The target is the ribosomal silencing factor RsfS from Bacteroidales.

Target sequence: MTEEIKTLVNKVVETIQDKKGRGITVIDLSDIDGCITKAFVVCEGGSPSQVEAISDNIEEKMRVDLKEKPIKTAGLENCVWVAMDYVDIMVHIFVPETREHYDLEHLWSDAPSEVIPDVD

Starting nanobody, numbered sequentially along the chain: EVQLVESGGGLVQPGGSLRLSCAASGFRFKVYGMAWFRQAPGKEREFVAESGFPGSTSYGASVVGRFTMSRDDSKNTVYLQMNSLRAEDTAVYYCAAHLLFDLSGEYDYWGQGTLVTVSS

Structure prediction before any mutation:
Amino acid sequence: MTEEIKTLVNKVVETIQDKKGRGITVIDLSDIDGCITKAFVVCEGGSPSQVEAISDNIEEKMRVDLKEKPIKTAGLENCVWVAMDYVDIMVHIFVPETREHYDLEHLWSDAPSEVIPDVD
Amino acid sequence: EVQLVESGGGLVQPGGSLRLSCAASGFRFKVYGMAWFRQAPGKEREFVAESGFPGSTSYGASVVGRFTMSRDDSKNTVYLQMNSLRAEDTAVYYCAAHLLFDLSGEYDYWGQGTLVTVSS
């Protein structure tokens, strides 16, 4: 993972923590053939309202602090799964039952991953 | 090998109903958006329906209110329930798939199609 990608990932992780997002997992896709991005940042909020708040905070902090905007965001209609495409990284924010169903960590289990401990 | 296999097409009278199925294999079905398209002789291919992110289903204007799309992730299958069929619904119906978080809107996989004929 390049230093440029790490900068994006670290900002997103901090921003998720600010809104008490949980279960933060970073999946490094740099060496996976055919992937459309270099990393996933996966986390969960306890409710659709918290998922929306996390996504809103990510959009704001990435724009203000790094001048980065997602090229597209999906899932805002019901906020059970929000995906934010920053080209070099993609952020996935789930409610718990939806996270368990899609299980991205298992689907990309051949990629290196790091679990970031939850903050109090 | 990726396969999308449509079935359920046939001859039906105006006002009738049909249920199409599309069985998928060879890819991570859970993380793919599934769609139906149709093409009548001499016409451009037309969007019919898409099952995207959870709770996010969209329909083409010509079929909204008459067609219902559903998916069953445990069977890797999507369905199109077509009600109140009209002569203009006559077409070959195609199933298509794209990675949900590839937000370019391009479809990676296509089926061979199933013919629906609406005629008295």

All structures and outcomes described here are computed predictions, and none has been tested experimentally.

## Mutant 1: Arg28Gln

In terms of predicted binding, the Arg28Gln variant is impaired relative to the starting design. Arg28, in the binder's CDR1 loop, rests against target Leu107, whereas the glutamine variant cannot be placed on the target with confidence. Glutamine is shorter and uncharged, so arginine's reach or charge may matter. The starting design is kept.

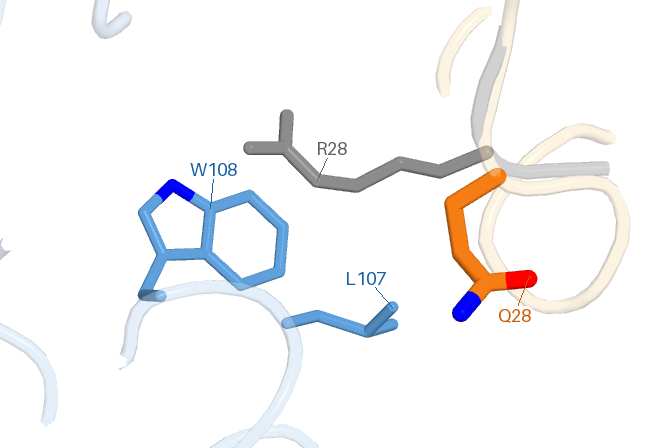
Arg28Gln overlaid on the earlier pose, with the old side chain in gray, the new one in orange, and target Leu107 and Trp108 in blue. Here and below, any dashes link polar atoms that lie close in one sampled model; a bond that most other predictions lack is treated as absent in the text.

## Mutant 2: Arg28Leu, Phe53Tyr and Phe101Lys

Together, Arg28Leu, Phe53Tyr and Phe101Lys push predicted binding downward. Beforehand, Arg28 meets target Leu107, Phe53 in CDR2 covers target Ala74, Gly75, Trp81 and Ala83, and Phe101 in CDR3 sits among target Phe40, Trp81, His92, Leu104 and Trp108. The mutant yields no reliable complex. A charged lysine would plausibly be costly among such largely nonpolar neighbours, but its effect cannot be separated from the other changes.

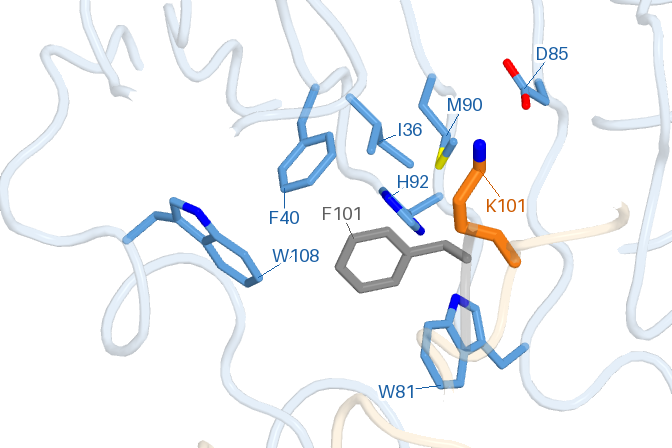
Phe101Lys overlaid on the earlier pose, among target residues including Phe40, Trp81, His92 and Trp108.

## Mutant 3: Leu100Asp

If the binder is given Leu100Asp, it is expected to bind the target worse. Leu100 in CDR3 lies against target Trp81, and with aspartate there the binding arrangement becomes uncertain. A short, charged side chain is probably a poor substitute for leucine beside an indole ring.

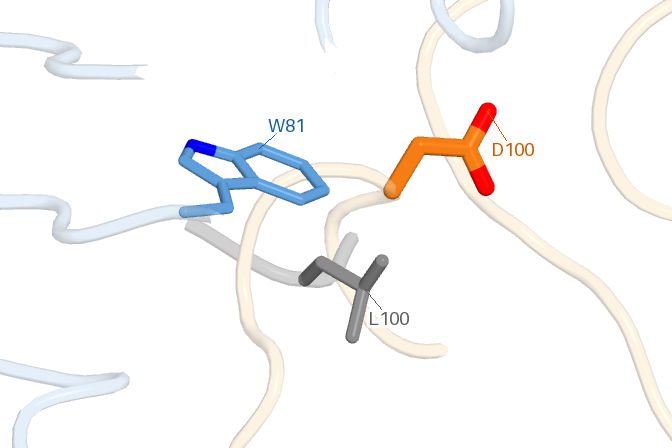
Leu100Asp beside target Trp81.

## Mutant 4: Pro54Val

The Pro54Val change weakens predicted affinity for the target. Pro54 in CDR2 nestles against target Val80, Trp81 and Tyr102, while its backbone forms a hydrogen bond with target Asn78. The valine variant has no dependable placement. Since valine is also nonpolar, the loss suggests that proline's ring shape or its restraint on the backbone is important.

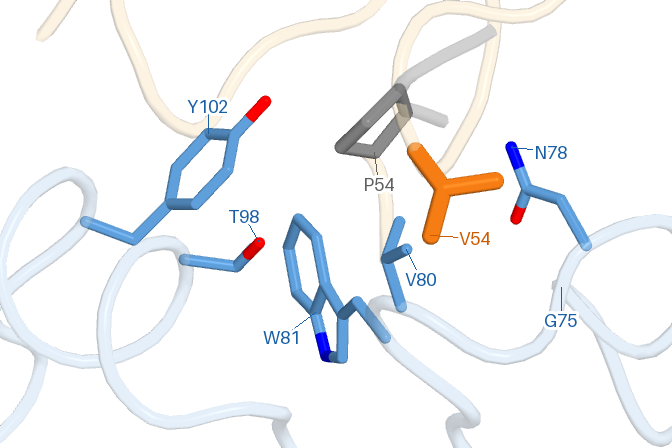
Pro54Val superimposed on the earlier pose, near target Asn78, Val80, Trp81 and Tyr102.

## Mutant 5: Arg28Met, Val31Arg and Ser56Val

Modelled binding of the variant carrying Arg28Met, Val31Arg and Ser56Val is impaired. In the starting design, CDR1 residues Arg28 and Val31 both contact target Leu107, and Ser56 in CDR2 only grazes target Glu77. The mutant's position on the target is unresolved. Replacing a small nonpolar neighbour of that leucine with arginine may be unfavorable, although any of the changes could be responsible.

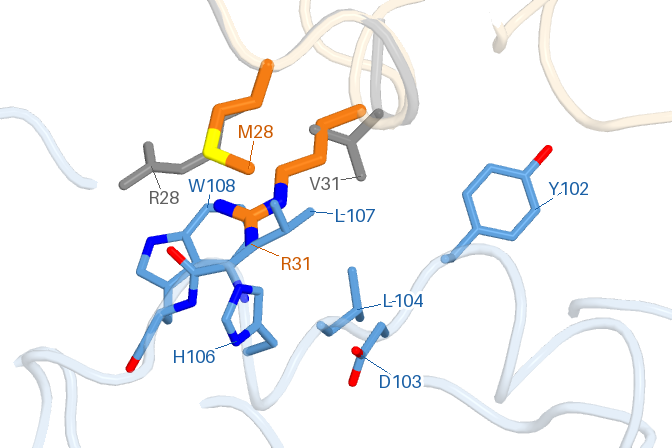
Val31Arg and Arg28Met overlaid on the earlier pose, near target residues including Tyr102, Leu107 and Trp108.

## Mutant 6: Phe101Leu

On its own, Phe101Leu pushes computed binding downward. It removes the CDR3 aromatic ring that contacts target Phe40, Trp81, His92, Leu104 and Trp108, and no trustworthy pose remains. Leucine preserves the nonpolar character, so hydrophobicity alone appears insufficient in this pocket. The starting sequence is still the best design so far.

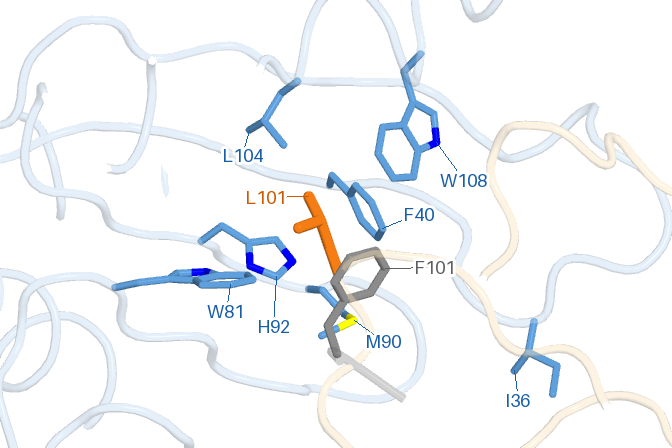
Phe101Leu among target residues including Phe40, Trp81, His92, Leu104 and Trp108.

## Mutant 7: Ser56Asn

With Ser56Asn, the binder is predicted to bind the target better. Asparagine, like serine, makes only marginal contact with target Glu77, so the local contacts do not explain the gain. Elsewhere, Leu103 in CDR3 acquires a backbone hydrogen bond to target Lys72, which may reflect a subtle shift in how the loops sit. Ser56Asn is carried forward in the best design so far.

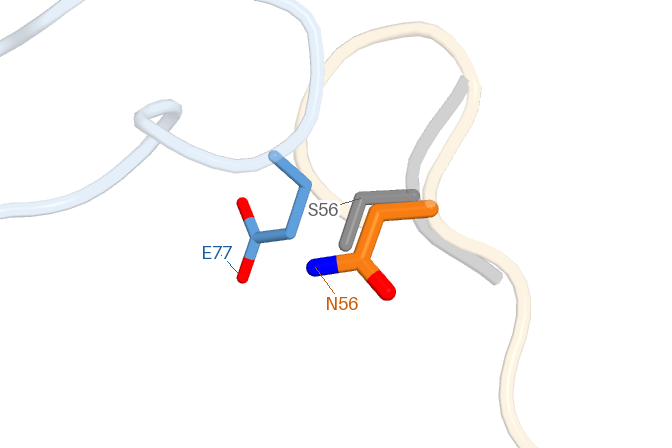
Ser56Asn beside target Glu77.

## Mutant 8: Gly55Ser

The Gly55Ser change greatly weakens modelled affinity compared with the best design so far. Gly55 in CDR2 merely brushes target Asn78, yet the serine variant cannot be positioned reliably. Glycine permits backbone angles that other residues disfavor, and it may let the loop turn in a way that presents the neighbouring Phe53 and Pro54.

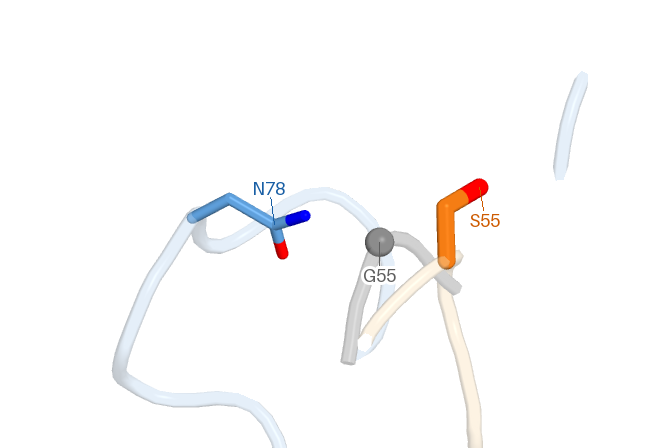
Gly55Ser superimposed on the earlier pose, beside target Asn78.

## Mutant 9: Lys30Arg, Asn56Gln and Asp102Ser

In predicted binding, the variant with Lys30Arg, Asn56Gln and Asp102Ser is severely impaired. Before the changes, Lys30 in CDR1 donates a hydrogen bond to the backbone of target His101, Asn56 skims target Glu77, and Asp102 in CDR3 leans on target Ile36. No convincing complex emerges afterward. The first two changes lengthen side chains and the third removes a charge, but their contributions are not isolated.

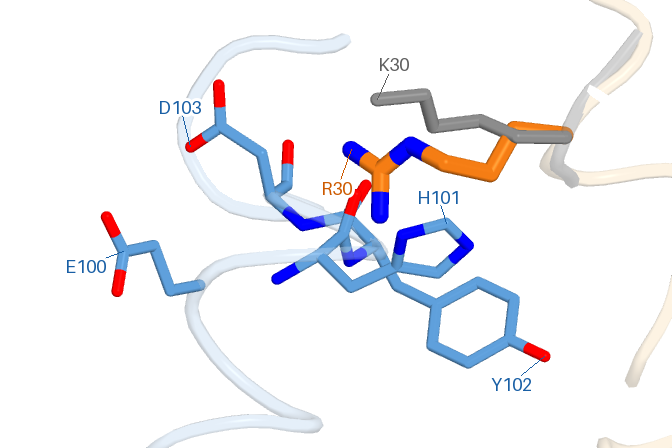
Lys30Arg overlaid on the earlier pose, near target Glu100, His101, Tyr102 and Asp103.

## Mutant 10: Gly55Ala, Phe101Pro and Leu103Ile

In combination, Gly55Ala, Phe101Pro and Leu103Ile push predicted binding sharply downward. In the best design so far, Gly55 lies at the edge of target Asn78, and Phe101 contacts target Ile36, Phe40, His92, Leu104, Leu107 and Trp108. Binder Leu103 meets target Lys72, Ala74 and Met90, with a backbone hydrogen bond to the lysine. The mutant's contacts cannot be assigned with confidence. Losing a glycine and adding a proline could distort both CDR2 and CDR3, though no single change can be blamed.

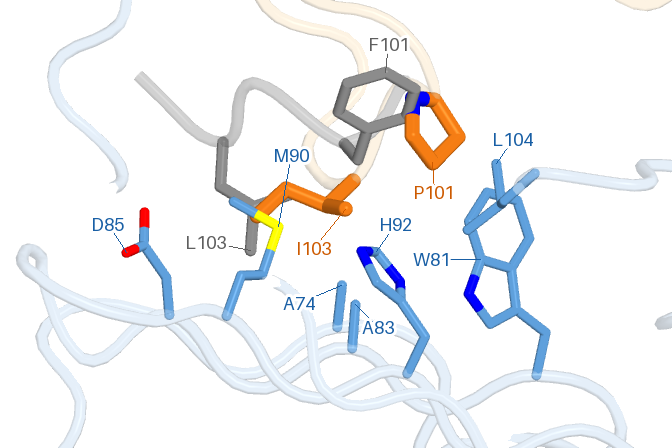
Phe101Pro and Leu103Ile near target residues including Ala74, Trp81, Met90 and His92.

## Mutant 11: Phe101Ile

If the binder receives Phe101Ile, it is expected to bind the target better. Isoleucine retains the contacts with target Ile36, Phe40, His92, Leu104 and Trp108, and exchanges Leu107 for Trp81. The gain comes even though binder Arg28 no longer rests on target Leu107 and binder Phe53 loses target Gly75.

Leucine fared worse at this position, so the fit probably depends on shape, with isoleucine's branch near the backbone suiting the pocket. The comparison is imperfect because the leucine mutant lacks Asn56. Phe101Ile joins Ser56Asn in the best design so far.

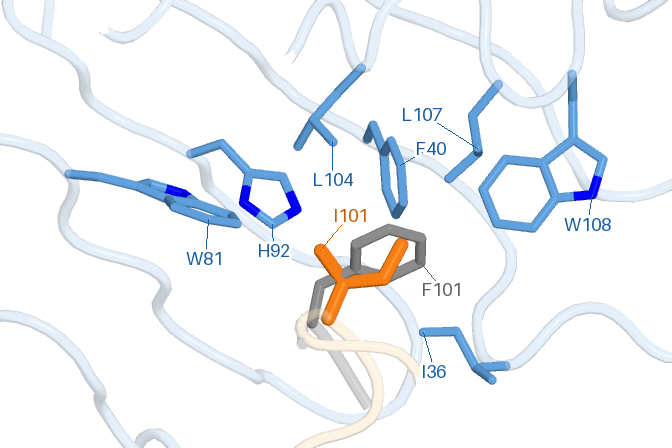
Phe101Ile among target Ile36, Phe40, Trp81, His92, Leu104, Leu107 and Trp108.

## Mutant 12: Lys30Gly, Val31Ile and Gly33Ala

The CDR1 changes Lys30Gly, Val31Ile and Gly33Ala together improve predicted affinity. Lys30 lies against target His101 and bonds to its backbone, whereas Gly30 only grazes target Tyr102. Ile31 keeps valine's contact with target Leu107, and position 33 has no persistent target contact before or after. Binder Leu103 gains target Ala83 but loses its hydrogen bond to target Lys72.

The larger isoleucine may cover the target leucine better, or the altered glycine pattern may reshape the loop, but credit cannot be assigned. All three changes are carried forward.

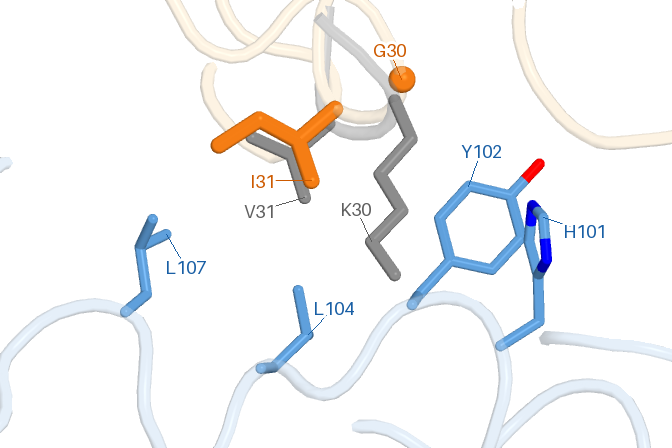
Val31Ile and Lys30Gly near target His101, Tyr102, Leu104 and Leu107.

## Mutant 13: Leu99Phe

Computed binding of the Leu99Phe variant is impaired. Leu99 in CDR3 scarcely reaches target Trp108, while phenylalanine presses against both target Leu107 and Trp108. However, binder Leu103 loses its contact with target Ala83. The bulkier ring may gain its local contacts at the expense of the rest of the loop's fit, and Leu99 is retained.

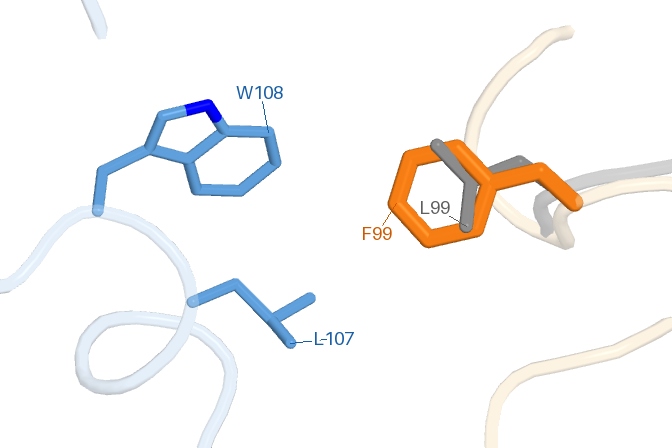
Leu99Phe beside target Leu107 and Trp108.

## Mutant 14: Arg28Leu, Pro54Ala and Gly55Asp

Taken together, Arg28Leu, Pro54Ala and Gly55Asp drive modelled binding far downward. In the best design so far, Arg28 forms a hydrogen bond with the backbone of target Tyr102, which a leucine side chain cannot do. Pro54 still bonds to target Asn78 and contacts target Val80, Trp81 and Tyr102, with Gly55 just touching that asparagine. The mutant has no well-defined pose. Each position has already proved sensitive to a single change, so all may contribute.

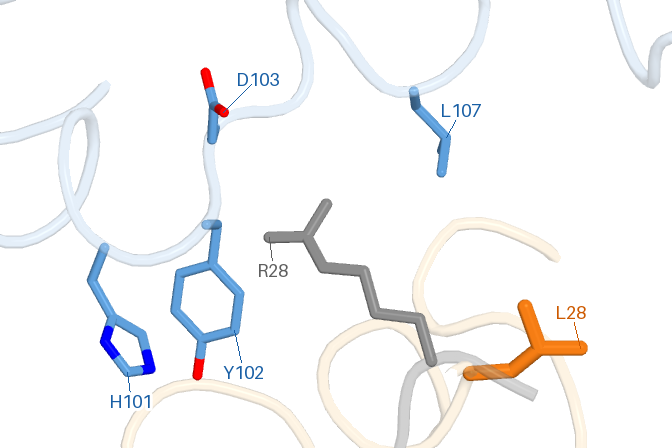
Arg28Leu overlaid on the earlier pose, near target His101, Tyr102, Asp103 and Leu107.

## Mutant 15: Pro54Ala, Gly55Asp and Leu103Ile

Given Pro54Ala, Gly55Asp and Leu103Ile, the binder is predicted to bind the target far worse. The changes affect the CDR2 pair beside target Asn78, along with Leu103, which lies across target Lys72, Ala74, Ala83 and Met90. The resulting complex is too uncertain to interpret. The CDR2 changes shared with mutant 14 are a plausible common cause, leaving the effect of Leu103Ile itself unknown.

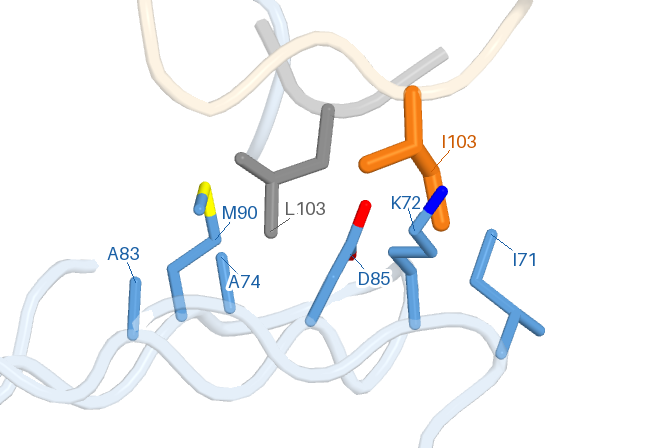
Leu103Ile superimposed on the earlier pose, near target residues including Lys72, Ala74, Ala83 and Met90.

## Mutant 16: Gly55Asn

The Gly55Asn change strongly weakens predicted affinity. Asparagine touches target Asn78 only lightly, as glycine does, and binder Phe53 even regains target Gly75, so the contacts do not account for the loss. Together with Gly55Ser and the combinations containing alanine or aspartate here, this suggests that the loop needs glycine's backbone freedom or small size.

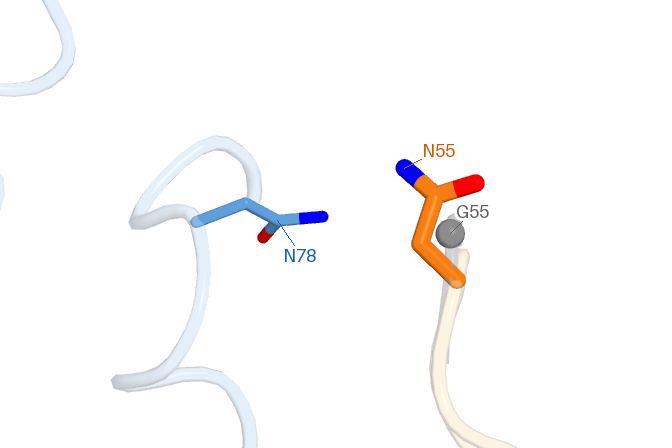
Gly55Asn beside target Asn78.

## Mutant 17: Gly30Leu

In terms of predicted binding, the Gly30Leu variant is essentially unchanged. Leucine settles against target His101 and Tyr102, where glycine only brushes the tyrosine, while binder Leu103 loses target Ala83. These effects may offset each other, or contacts from position 30 may contribute little. The change is not carried forward.

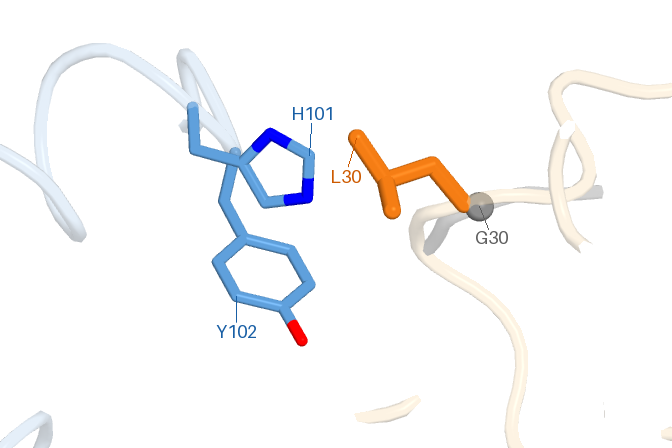
Gly30Leu beside target His101 and Tyr102.

## Mutant 18: Phe53Met

By itself, Phe53Met pushes computed binding steeply downward. Phe53 spans Ala74, Trp81 and Ala83 on the target's strands, whereas methionine keeps only Trp81. The small alanines probably leave a shallow surface beside the tryptophan that a flat, rigid ring covers better than a slender, flexible chain. Phe53 is retained.

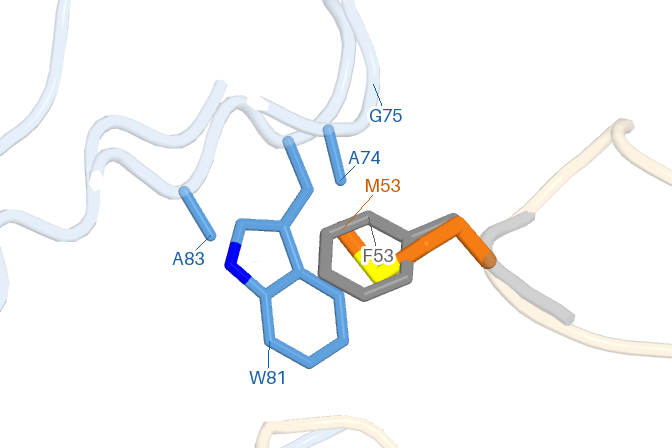
Phe53Met near target Ala74, Gly75, Trp81 and Ala83.

## The resulting design and what the predictions favor

The best design overall is mutant 12, which carries Lys30Gly, Val31Ile, Gly33Ala, Ser56Asn and Phe101Ile. Its predicted binding is far better than that of the starting design, and its interface is modelled with moderate confidence.

Final sequence: EVQLVESGGGLVQPGGSLRLSCAASGFRFGIYAMAWFRQAPGKEREFVAESGFPGNTSYGASVVGRFTMSRDDSKNTVYLQMNSLRAEDTAVYYCAAHLLIDLSGEYDYWGQGTLVTVSS

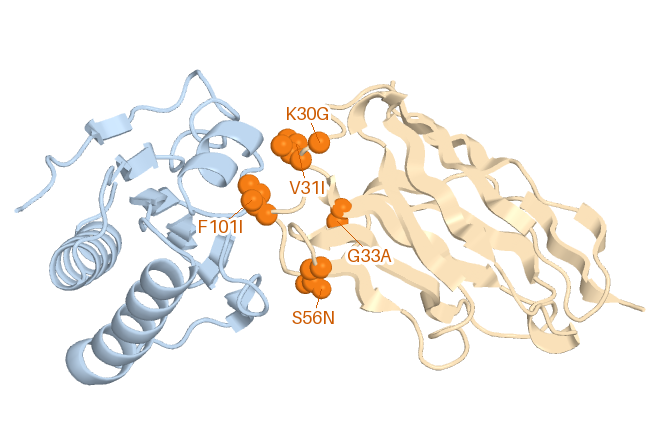
The final complex, with the target in pale blue, the binder in pale orange and the side chains that differ from the start as orange spheres.

The predictions favor a closely fitted, mostly nonpolar surface built by CDR2 and CDR3 around target Trp81. In CDR2, this means an aromatic ring at position 53, proline at 54 and glycine at 55, with asparagine preferred to serine at 56. In CDR3, they favor a nonpolar Leu100 against target Trp81 and Tyr102, and isoleucine at 101 in the pocket lined by target Ile36, Phe40, Trp81, His92, Leu104 and Trp108. Binder Asp102 and Leu103 extend the interface, although neither is varied alone.

In CDR1, the favored design has Arg28 bonding to the backbone of target Tyr102 and a nonpolar Ile31 against target Leu107, while position 30 accepts glycine or leucine. The predictions argue against replacing Pro54 or Gly55, and against glutamine at 28, methionine at 53, phenylalanine at 99, aspartate at 100 and leucine at 101. Overall, they appear to reward side-chain fit and preserved loop geometry more than added contact alone.